# Antibody replacements against a phage ABA sandwich domain-containing protein

The target was a phage ABA sandwich domain-containing protein: MNDQQLLELAAKAASMDPPFDKNGVFSAWVGTVEHGHWWDPLNDDGDALRLAVQLDLLIYSYSAEQKCVAKWFAEGFVVEYWHWNQSQGQGAAMRRAIVRAAAEIGKATP

The starting antibody Fv, numbered sequentially along each chain, was: VH: QVQLQESGPGLVKPSETLSLTCTVSGFSISYYFWHWVRQAPGKGLEWLGVIDDRELISYNTPFTSRLTISVDTSKNQFSLKLSSVTAADTAVYYCAREEEGAFGHWGQGTLVTVSS VL: EIVLTQSPDFQSVTPKEKVTITCRASQSVDYYVHWYQQKPDQSPKLLIKHTSELESGIPSRFSGSGSGTDFTLTINSLEAEDAATYYCQQGYSSPWTFGQGTKLEIK

This is the structural model for those sequences.
């Protein structure tokens, strides 16, 4: 699943408008015209935290094993690692775990 | 130096509960994900479930109504209970420690036969 | 649930030849695929983690590659002791799953 597909499902879980239009162009503005921003939970800590809070995710950090977990109330959880592939920091791994968990909720939403 | 050892009855009657314990030595059970995996004679590996000391639990879908995995950190052990067993549950049962998403340490396995 | 399908199920191979085993996932598992070797009456042994990272103590004739949905285990020059059953496993999300296995025999 690519990042666009993850974000579409995460937005569905959060009851947001789809973040991409029919041509794949990013269009997810949140807030007012003057005091908003582009919704970006993969790259913005605030958007990731608000998503996790809205969906009641349980968040775990396992620093000694360089992993983090996002769990929702249904059976299952997702795991992300940092420093393993040398392209992710700890914060990026947590944001990605949150978005992946939200996407799993979105898949299960009728 | 991490060692895992499965223990429990090797023979279980149909409809009863299969109960196994994995004893971990050389390392604390805290901080890791601990798994149960089984293998029916002549068949492939089947993942059963995972637990850690923070109550993260997941079971494989066919077992959600029959399987209970638990942890006892004071004894450095984790356990499996599988209820209402049939001959199809005859298998070698392994415990394993997850390491960076992979199973790097396994117990020796214990055969459990379900038979009258 | 993420289904892993290995190919082939069985292969009889001449020593010194190159062996390739594939693992296809029903959806993307990023790089979270691991490979195990299991000999008769033994526990599985981790060979490769995270697609391509060779586990300590494993001979360099073993290698792994792939990403997303398509993964490969390669044995570049088969040795007699490599006769075993090989499994892929995904660690991307619960429930964790294994491929059905590939049995290698020596001719």
């Amino acid at each position: 699943m690519n990042d666009q597909q993850l974000l579409e499902l995460a937005a569905k879980a959060a009851s947001m408008d789809p973040p991409f239009d029919k041509n794949g162009v990013f269009s997810a503005w949140v807030g007012t015209v003057e005091h908003g921003h582009w919704w970006d939970p993969l790259n913005d800590d605030g958007d990731a935290l608000r998503l996790a809070v809205q969906l009641d995710l349980l968040i775990y950090s396992y620093s000694a094993e360089q992993k983090c977990v996002a769990k929702w109330f249904a059976e299952g959880f997702v795991v992300e690692y940092w420093h393993w592939n040398q392209s992710q920091g700890q914060g990026a791994a947590m944001r990605r775990a949150i978005v992946r968990a939200a996407a799993e909720i979105g898949k299960a939403t009728p | 130096q991490v060692q895992l050892q499965e223990s429990g009855p090797g023979l279980v009657k149909p409809s009863e509960t299969l109960s196994l314990t994995c004893t971990v030595s050389g390392f604390s059970i805290s901080y890791y994900f601990w798994h149960w995996v089984r293998q029916a004679p002549g068949k492939g590996l089947e993942w059963l479930g995972v637990i850690d000391d923070r109550e993260l639990i997941s079971y494989n879908t066919p077992f959600t109504s029959r399987l209970t995995i638990s942890v006892d950190t004071s004894k450095n052990q984790f356990s499996l209970k599988l209820s209402s067993v049939t001959a199809a549950d005859t298998a070698v049962y392994y415990c394993a420690r997850e390491e960076e998403g992979a199973f790097g340490h396994w117990g020796q396995g214990t055969l459990v036969t379900v038979s009258s | 649930e993420i289904v892993l399908t290995q190919s082939p199920d069985f292969q009889s191979v001449t020593p010194k030849e190159k062996v390739t085993i594939t693992c296809r996932a029903s959806q993307s598992v990023d790089y979270y695929v691991h490979w195990y070797q299991q000999k008769p009456d033994q526990s599985p042994k981790l060979l490769i983690k995270h697609t391509s990272e060779l586990e300590s103590g494993i001979p360099s004739r073993f290698s792994g590659s792939g990403s997303g949905t398509d993964f490969t285990l390669t044995i570049n020059s088969l040795e007699a002791e490599d006769a075993a059953t090989y499994y892929c496993q995904q660690g991307y999300s619960s429930p964790w799953t294994f491929g059905q296995g590939t049995k290698l025999e020596i001719k």

All structures and effects of sequence changes were computed predictions, not measurements.

## Heavy-chain Ser58Arg and light-chain Trp96Tyr

Heavy-chain Ser58Arg with light-chain Trp96Tyr had a negative predicted effect. Both original residues had rested against target Phe77. A long, charged arginine may have crowded that ring, but the mutant could not be placed reliably. The starting antibody remained the working design.

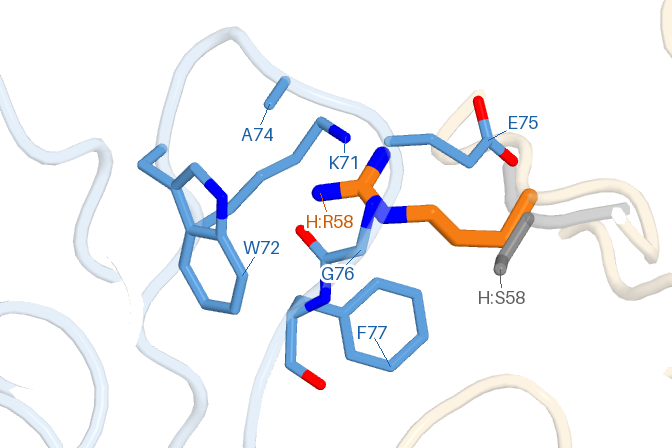
Heavy-chain Ser58Arg is overlaid on the earlier pose near target Glu75 and Phe77, with the old side chain gray, the new one orange and the target's residues blue. Dashes in these pictures mark polar contacts in a single prediction; only those that persist from model to model count as bonds in the text.

## Heavy-chain Tyr31Gly, Val50Ile and Glu55Gly

With heavy-chain Tyr31Gly, Val50Ile and Glu55Gly, the antibody was far more likely to bind, by the model. The glycines only grazed the target, while Ile50 kept valine's contact with target Phe77. Heavy-chain Trp47 now met that ring too, and heavy-chain Phe33 reached target Val79.

Better hydrophobic packing may have outweighed the losses, which included the salt bridge from heavy-chain Glu98 to target Lys67. No replacement could be credited alone, and all three entered the working design.

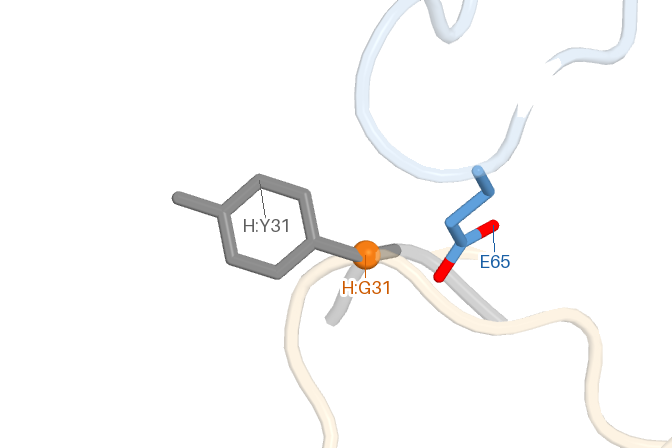
Heavy-chain Tyr31Gly is shown beside target Glu65.

## Heavy-chain Asp52Phe with light-chain Tyr32Gln and Ser94Leu

The predicted effect of heavy-chain Asp52Phe with light-chain Tyr32Gln and Ser94Leu was strongly negative. Asp52 had hydrogen-bonded to target Tyr62, Tyr32 had leaned on target Trp84, and Ser94 had bonded to the target backbone at Glu75 and Phe77. Phenylalanine and leucine cannot supply those side-chain bonds, perhaps explaining why no dependable complex emerged.

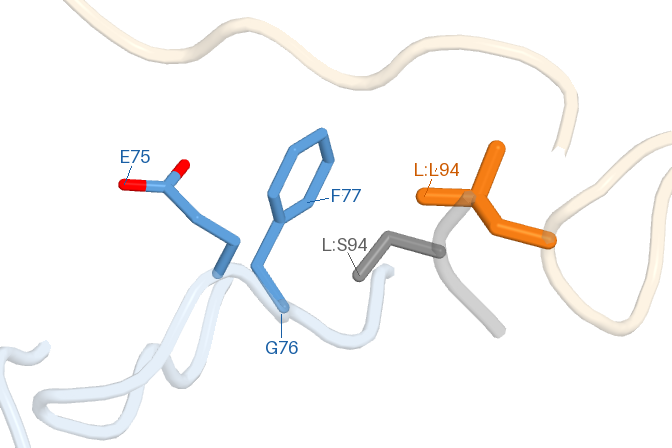
Light-chain Ser94Leu appears with target Glu75, Gly76 and Phe77.

## Heavy-chain Gly31Leu with light-chain His50Met and Tyr92Gln

Combining heavy-chain Gly31Leu with light-chain His50Met and Tyr92Gln made binding far less likely in the model. Gly31 had made little contact, but His50 had hydrogen-bonded to target Trp84, and Tyr92 had lain against target Arg100. Losing both rings may have mattered, although the mutant's position was too uncertain to tell.

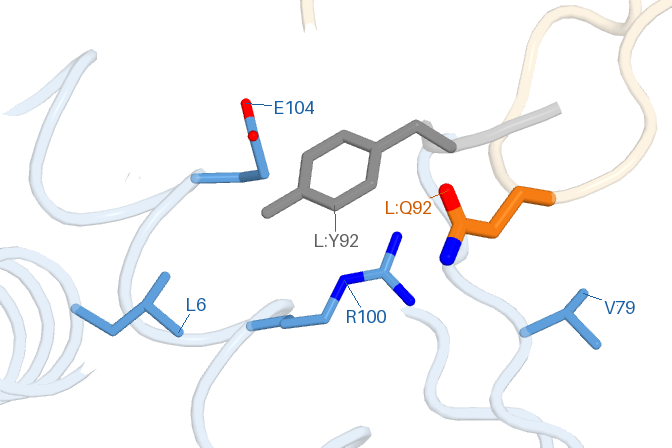
Light-chain Tyr92Gln is drawn with target Val79, Arg100 and Glu104.

## Heavy-chain Gly31Tyr with light-chain Tyr32Pro and Tyr92Asp

The prediction was negative for heavy-chain Gly31Tyr with light-chain Tyr32Pro and Tyr92Asp. Tyr31 packed against target Glu65, and Asp92 formed a salt bridge with target Arg100. However, Pro32 gave up the contact with target Trp84, and heavy-chain Trp47 left target Phe77. The new charge pair apparently did not make up for the packing lost.

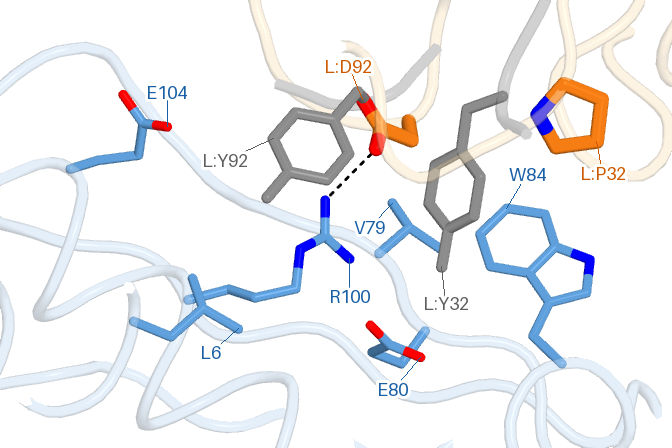
Light-chain Tyr92Asp and Tyr32Pro appear with target Val79, Trp84 and Arg100.

## Heavy-chain Ile50Trp and Arg54Leu

Heavy-chain Ile50Trp and Arg54Leu together had a large negative predicted effect. Ile50 had fitted against target Phe77, while Arg54 had lain on target Tyr62 and bonded to the backbone of target Ser61. Tryptophan may have been too bulky, and leucine lacks arginine's hydrogen-bond donors, but no trustworthy structure was available to check either idea.

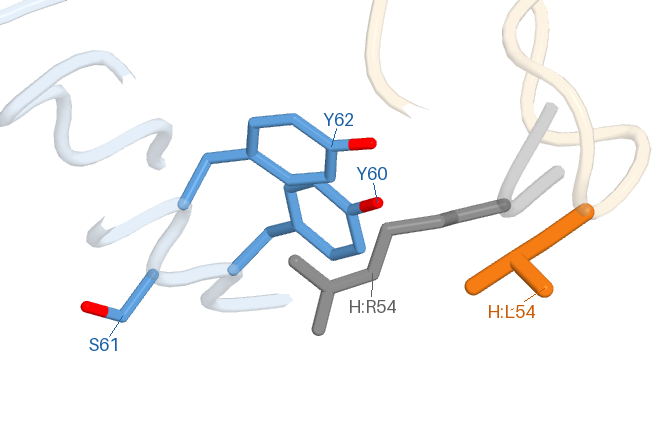
Heavy-chain Arg54Leu is shown near target Tyr60, Ser61 and Tyr62.

## Heavy-chain Arg54Gln and light-chain Ser93Gly

The mutant carrying heavy-chain Arg54Gln and light-chain Ser93Gly was much less likely to bind, by the model. Gln54 lost the bond to target Ser61 and only brushed target Tyr62, while heavy-chain Leu56 came away from target Val69 and Lys71. Light-chain position 93 made little contact either way. Arginine's reach may have supported the heavy-chain loop, though glycine could also have loosened the light-chain one.

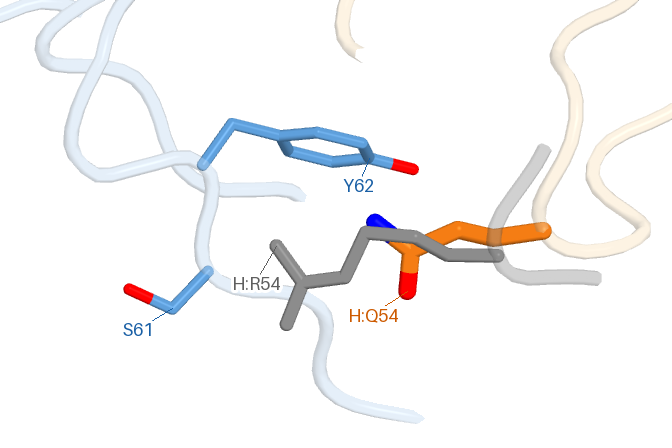
Heavy-chain Arg54Gln is drawn beside target Ser61 and Tyr62.

## Heavy-chain Gly31Ile and Tyr32Ser

Heavy-chain Gly31Ile and Tyr32Ser lowered the modelled likelihood of binding. Where the old residues had skimmed the surface, Ile31 packed against target Glu65 and the backbone of Ser32 hydrogen-bonded to it. These added contacts did not explain the decline.

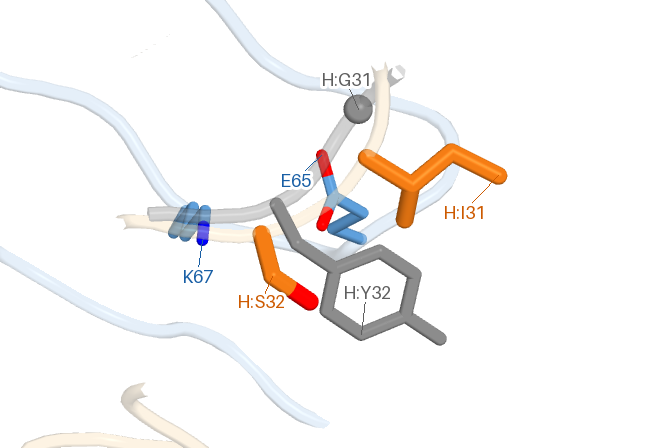
Heavy-chain Gly31Ile and Tyr32Ser appear with target Glu65 and Lys67.

## Heavy-chain Leu56Tyr and light-chain Asp30Tyr

For heavy-chain Leu56Tyr with light-chain Asp30Tyr, the predicted effect was sharply negative. Leu56 had nestled among target Tyr60, Val69 and Lys71, whereas Asp30 had hardly reached target Met1. Tyrosine may have overfilled the leucine's site, but the model settled on no clear arrangement.

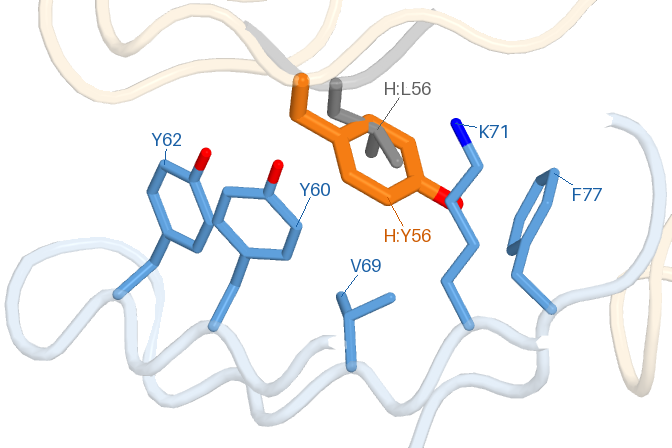
Heavy-chain Leu56Tyr is shown among target Tyr60, Val69 and Lys71.

## Heavy-chain Glu100Val and light-chain Ser93Lys

By the model, heavy-chain Glu100Val with light-chain Ser93Lys made binding much less likely. Val100 traded a hydrogen bond to target His83 for contacts with target Glu65 and Tyr81. Lys93 formed a salt bridge with target Glu104, which serine had only skirted, but also approached target Lys107. That repulsion, with lost heavy-chain packing on target Val69 and Val79, may have outweighed the gains.

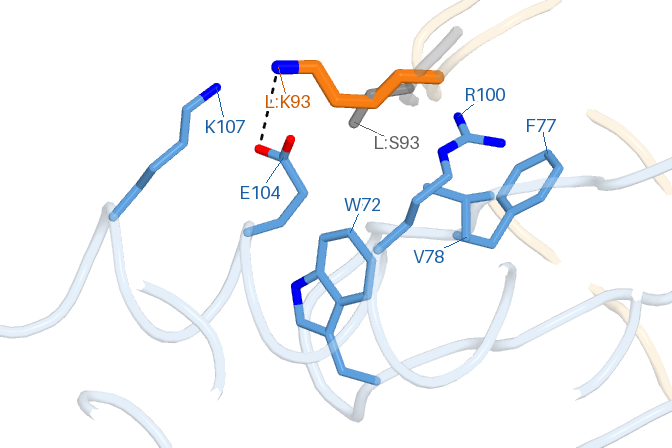
Light-chain Ser93Lys is drawn with target Arg100, Glu104 and Lys107.

## Light-chain Gln27Trp and Trp96Tyr

Light-chain Gln27Trp with Trp96Tyr had a positive predicted effect. Gln27 had scarcely met the target, but Trp27 laid its broad ring against target Met1 and Lys107. Tyr96 preserved the contact with target Phe77, although light-chain His50 lost its bond to target Trp84.

The new packing plausibly helped, and both replacements joined the working design. Tolerance of Tyr96 here also cast suspicion on heavy-chain Arg58 in the first mutant, though the backgrounds differed.

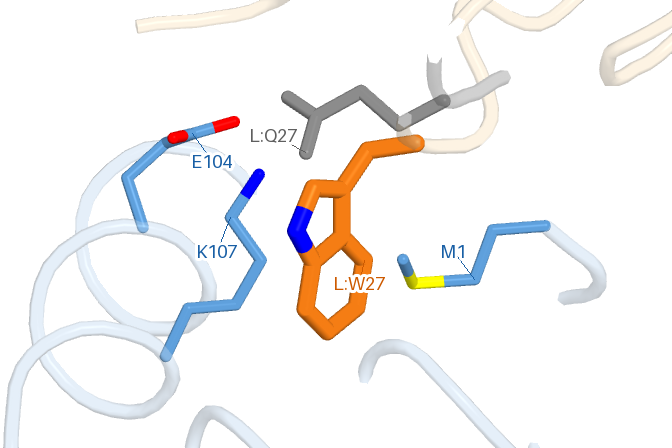
Light-chain Gln27Trp appears with target Met1, Glu104 and Lys107.

## Light-chain Ser93Lys and Ser94Leu

Light-chain Ser93Lys and Ser94Leu left the antibody far less likely to bind in the prediction. In the working design, Ser93 now hydrogen-bonded to target Glu104, and Ser94 still held the target backbone at Glu75 and Phe77. The mutant had no reliable placement. Each replacement had already appeared in an unfavorable mutant, suggesting that this loop needed small, polar side chains.

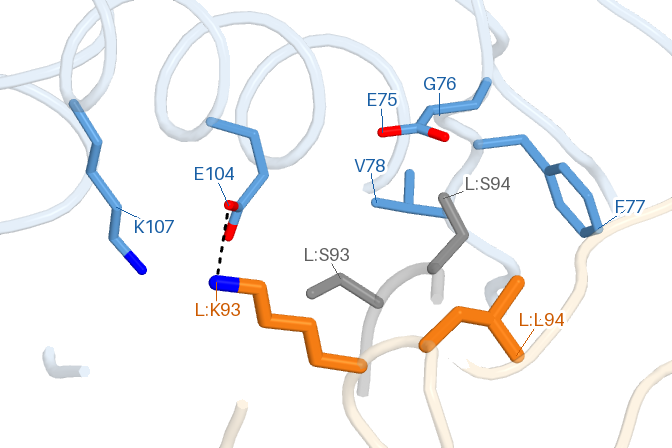
Light-chain Ser93Lys and Ser94Leu are shown with target Glu75, Phe77 and Glu104.

## Heavy-chain Glu98Asp and Ala102Tyr

The model rated the mutant with heavy-chain Glu98Asp and Ala102Tyr more likely to bind. The shorter Asp98 lost a hydrogen bond to target Tyr81, and neither residue at position 102 touched the target consistently, so the contacts left the gain unexplained. Both replacements were carried forward.

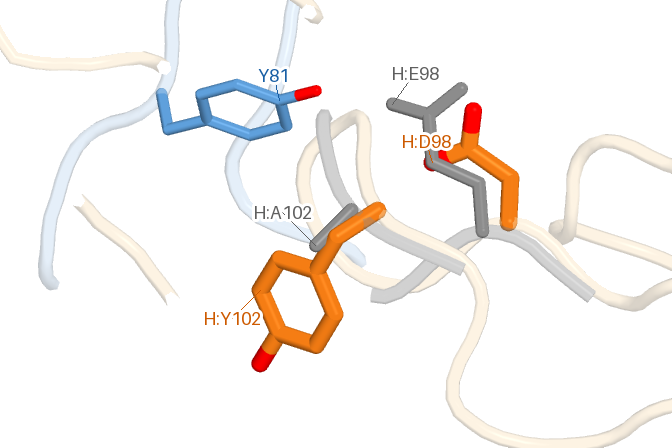
Heavy-chain Glu98Asp and Ala102Tyr are drawn with target Tyr81.

## Light-chain Trp27Tyr and Tyr92Asp

Light-chain Trp27Tyr with Tyr92Asp gave a strongly negative prediction. Tyr27 lost tryptophan's hold on target Met1 and Lys107, and nearby light-chain bonds to target Met1 and Glu104 disappeared. Asp92 again exchanged packing on target Arg100 for a salt bridge. Broad aromatic surfaces seemed to suit this region better than an extra charge pair.

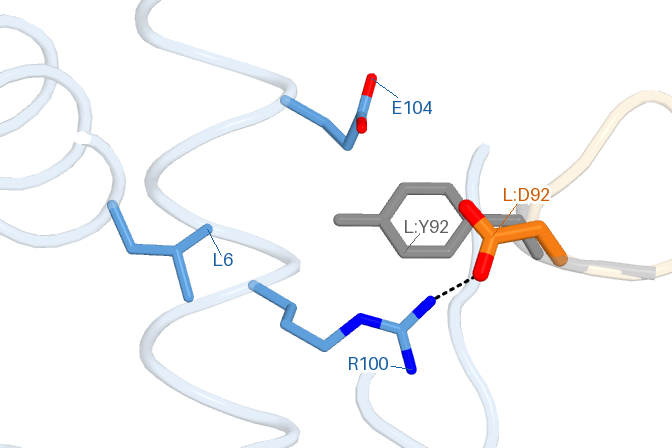
Light-chain Tyr92Asp appears beside target Leu6, Arg100 and Glu104.

## Heavy-chain Glu100Leu and Gly101Asp

After heavy-chain Glu100Leu and Gly101Asp, modelled binding was far less likely. Leu100 kept the packing on target Tyr81, but Asp101 lost glycine's backbone hydrogen bond to it. Glycine may have allowed a loop shape that aspartate resisted. A new salt bridge from heavy-chain Asp98 to target Lys67 did not rescue the mutant.

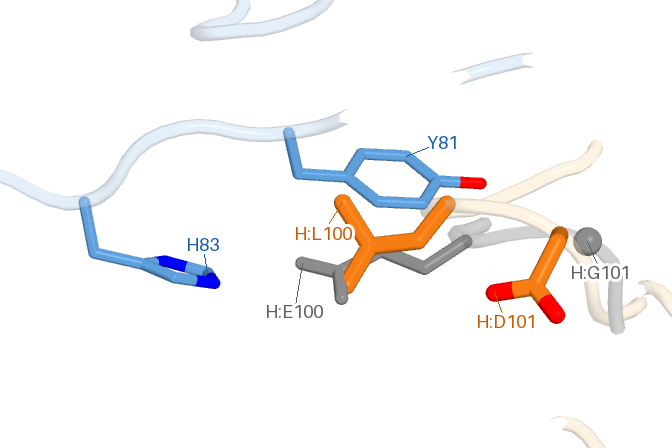
Heavy-chain Glu100Leu and Gly101Asp are shown with target Tyr81 and His83.

## What the predictions favored

The best design carried heavy-chain Tyr31Gly, Val50Ile, Glu55Gly, Glu98Asp and Ala102Tyr with light-chain Gln27Trp and Trp96Tyr. Its interface was confidently modelled, and it was predicted to be far more likely to bind than the starting antibody.

Its sequence was: VH: QVQLQESGPGLVKPSETLSLTCTVSGFSISGYFWHWVRQAPGKGLEWLGIIDDRGLISYNTPFTSRLTISVDTSKNQFSLKLSSVTAADTAVYYCARDEEGYFGHWGQGTLVTVSS VL: EIVLTQSPDFQSVTPKEKVTITCRASWSVDYYVHWYQQKPDQSPKLLIKHTSELESGIPSRFSGSGSGTDFTLTINSLEAEDAATYYCQQGYSSPYTFGQGTKLEIK

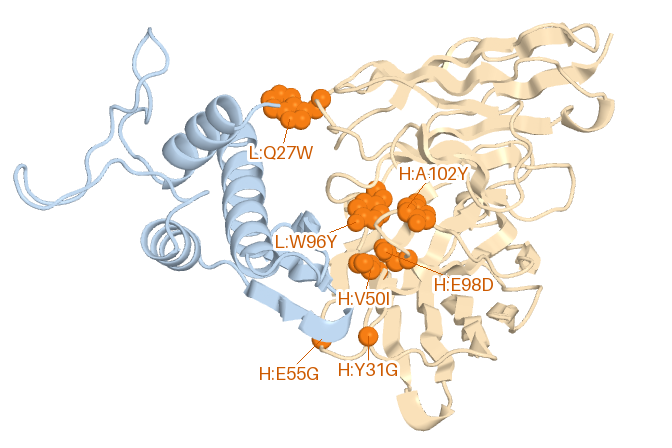
The whole final complex shows the target in pale blue and the antibody in pale orange, with side chains that differ from the start as orange spheres.

Because replacements always came in groups, individual preferences remained inferences. The predictions favored hydrophobic cover for target Phe77 from heavy-chain Trp47 and Ile50 and light-chain Tyr96, and for target Val69 from heavy-chain Phe33 and Leu56. They also favored large rings on the light chain, with Trp27 against target Met1 and Lys107 and Tyr92 against target Arg100.

The preferred hydrogen bonds ran from heavy-chain Asp52 and Arg54 to target Tyr62 and Ser61, from the backbone of heavy-chain Gly101 to target Tyr81, and from the small light-chain Ser93 and Ser94 to target Glu104 and the backbone around Phe77. The predictions disfavored mutants that replaced these residues, enlarged heavy-chain Gly31, or gained a salt bridge at the cost of existing packing.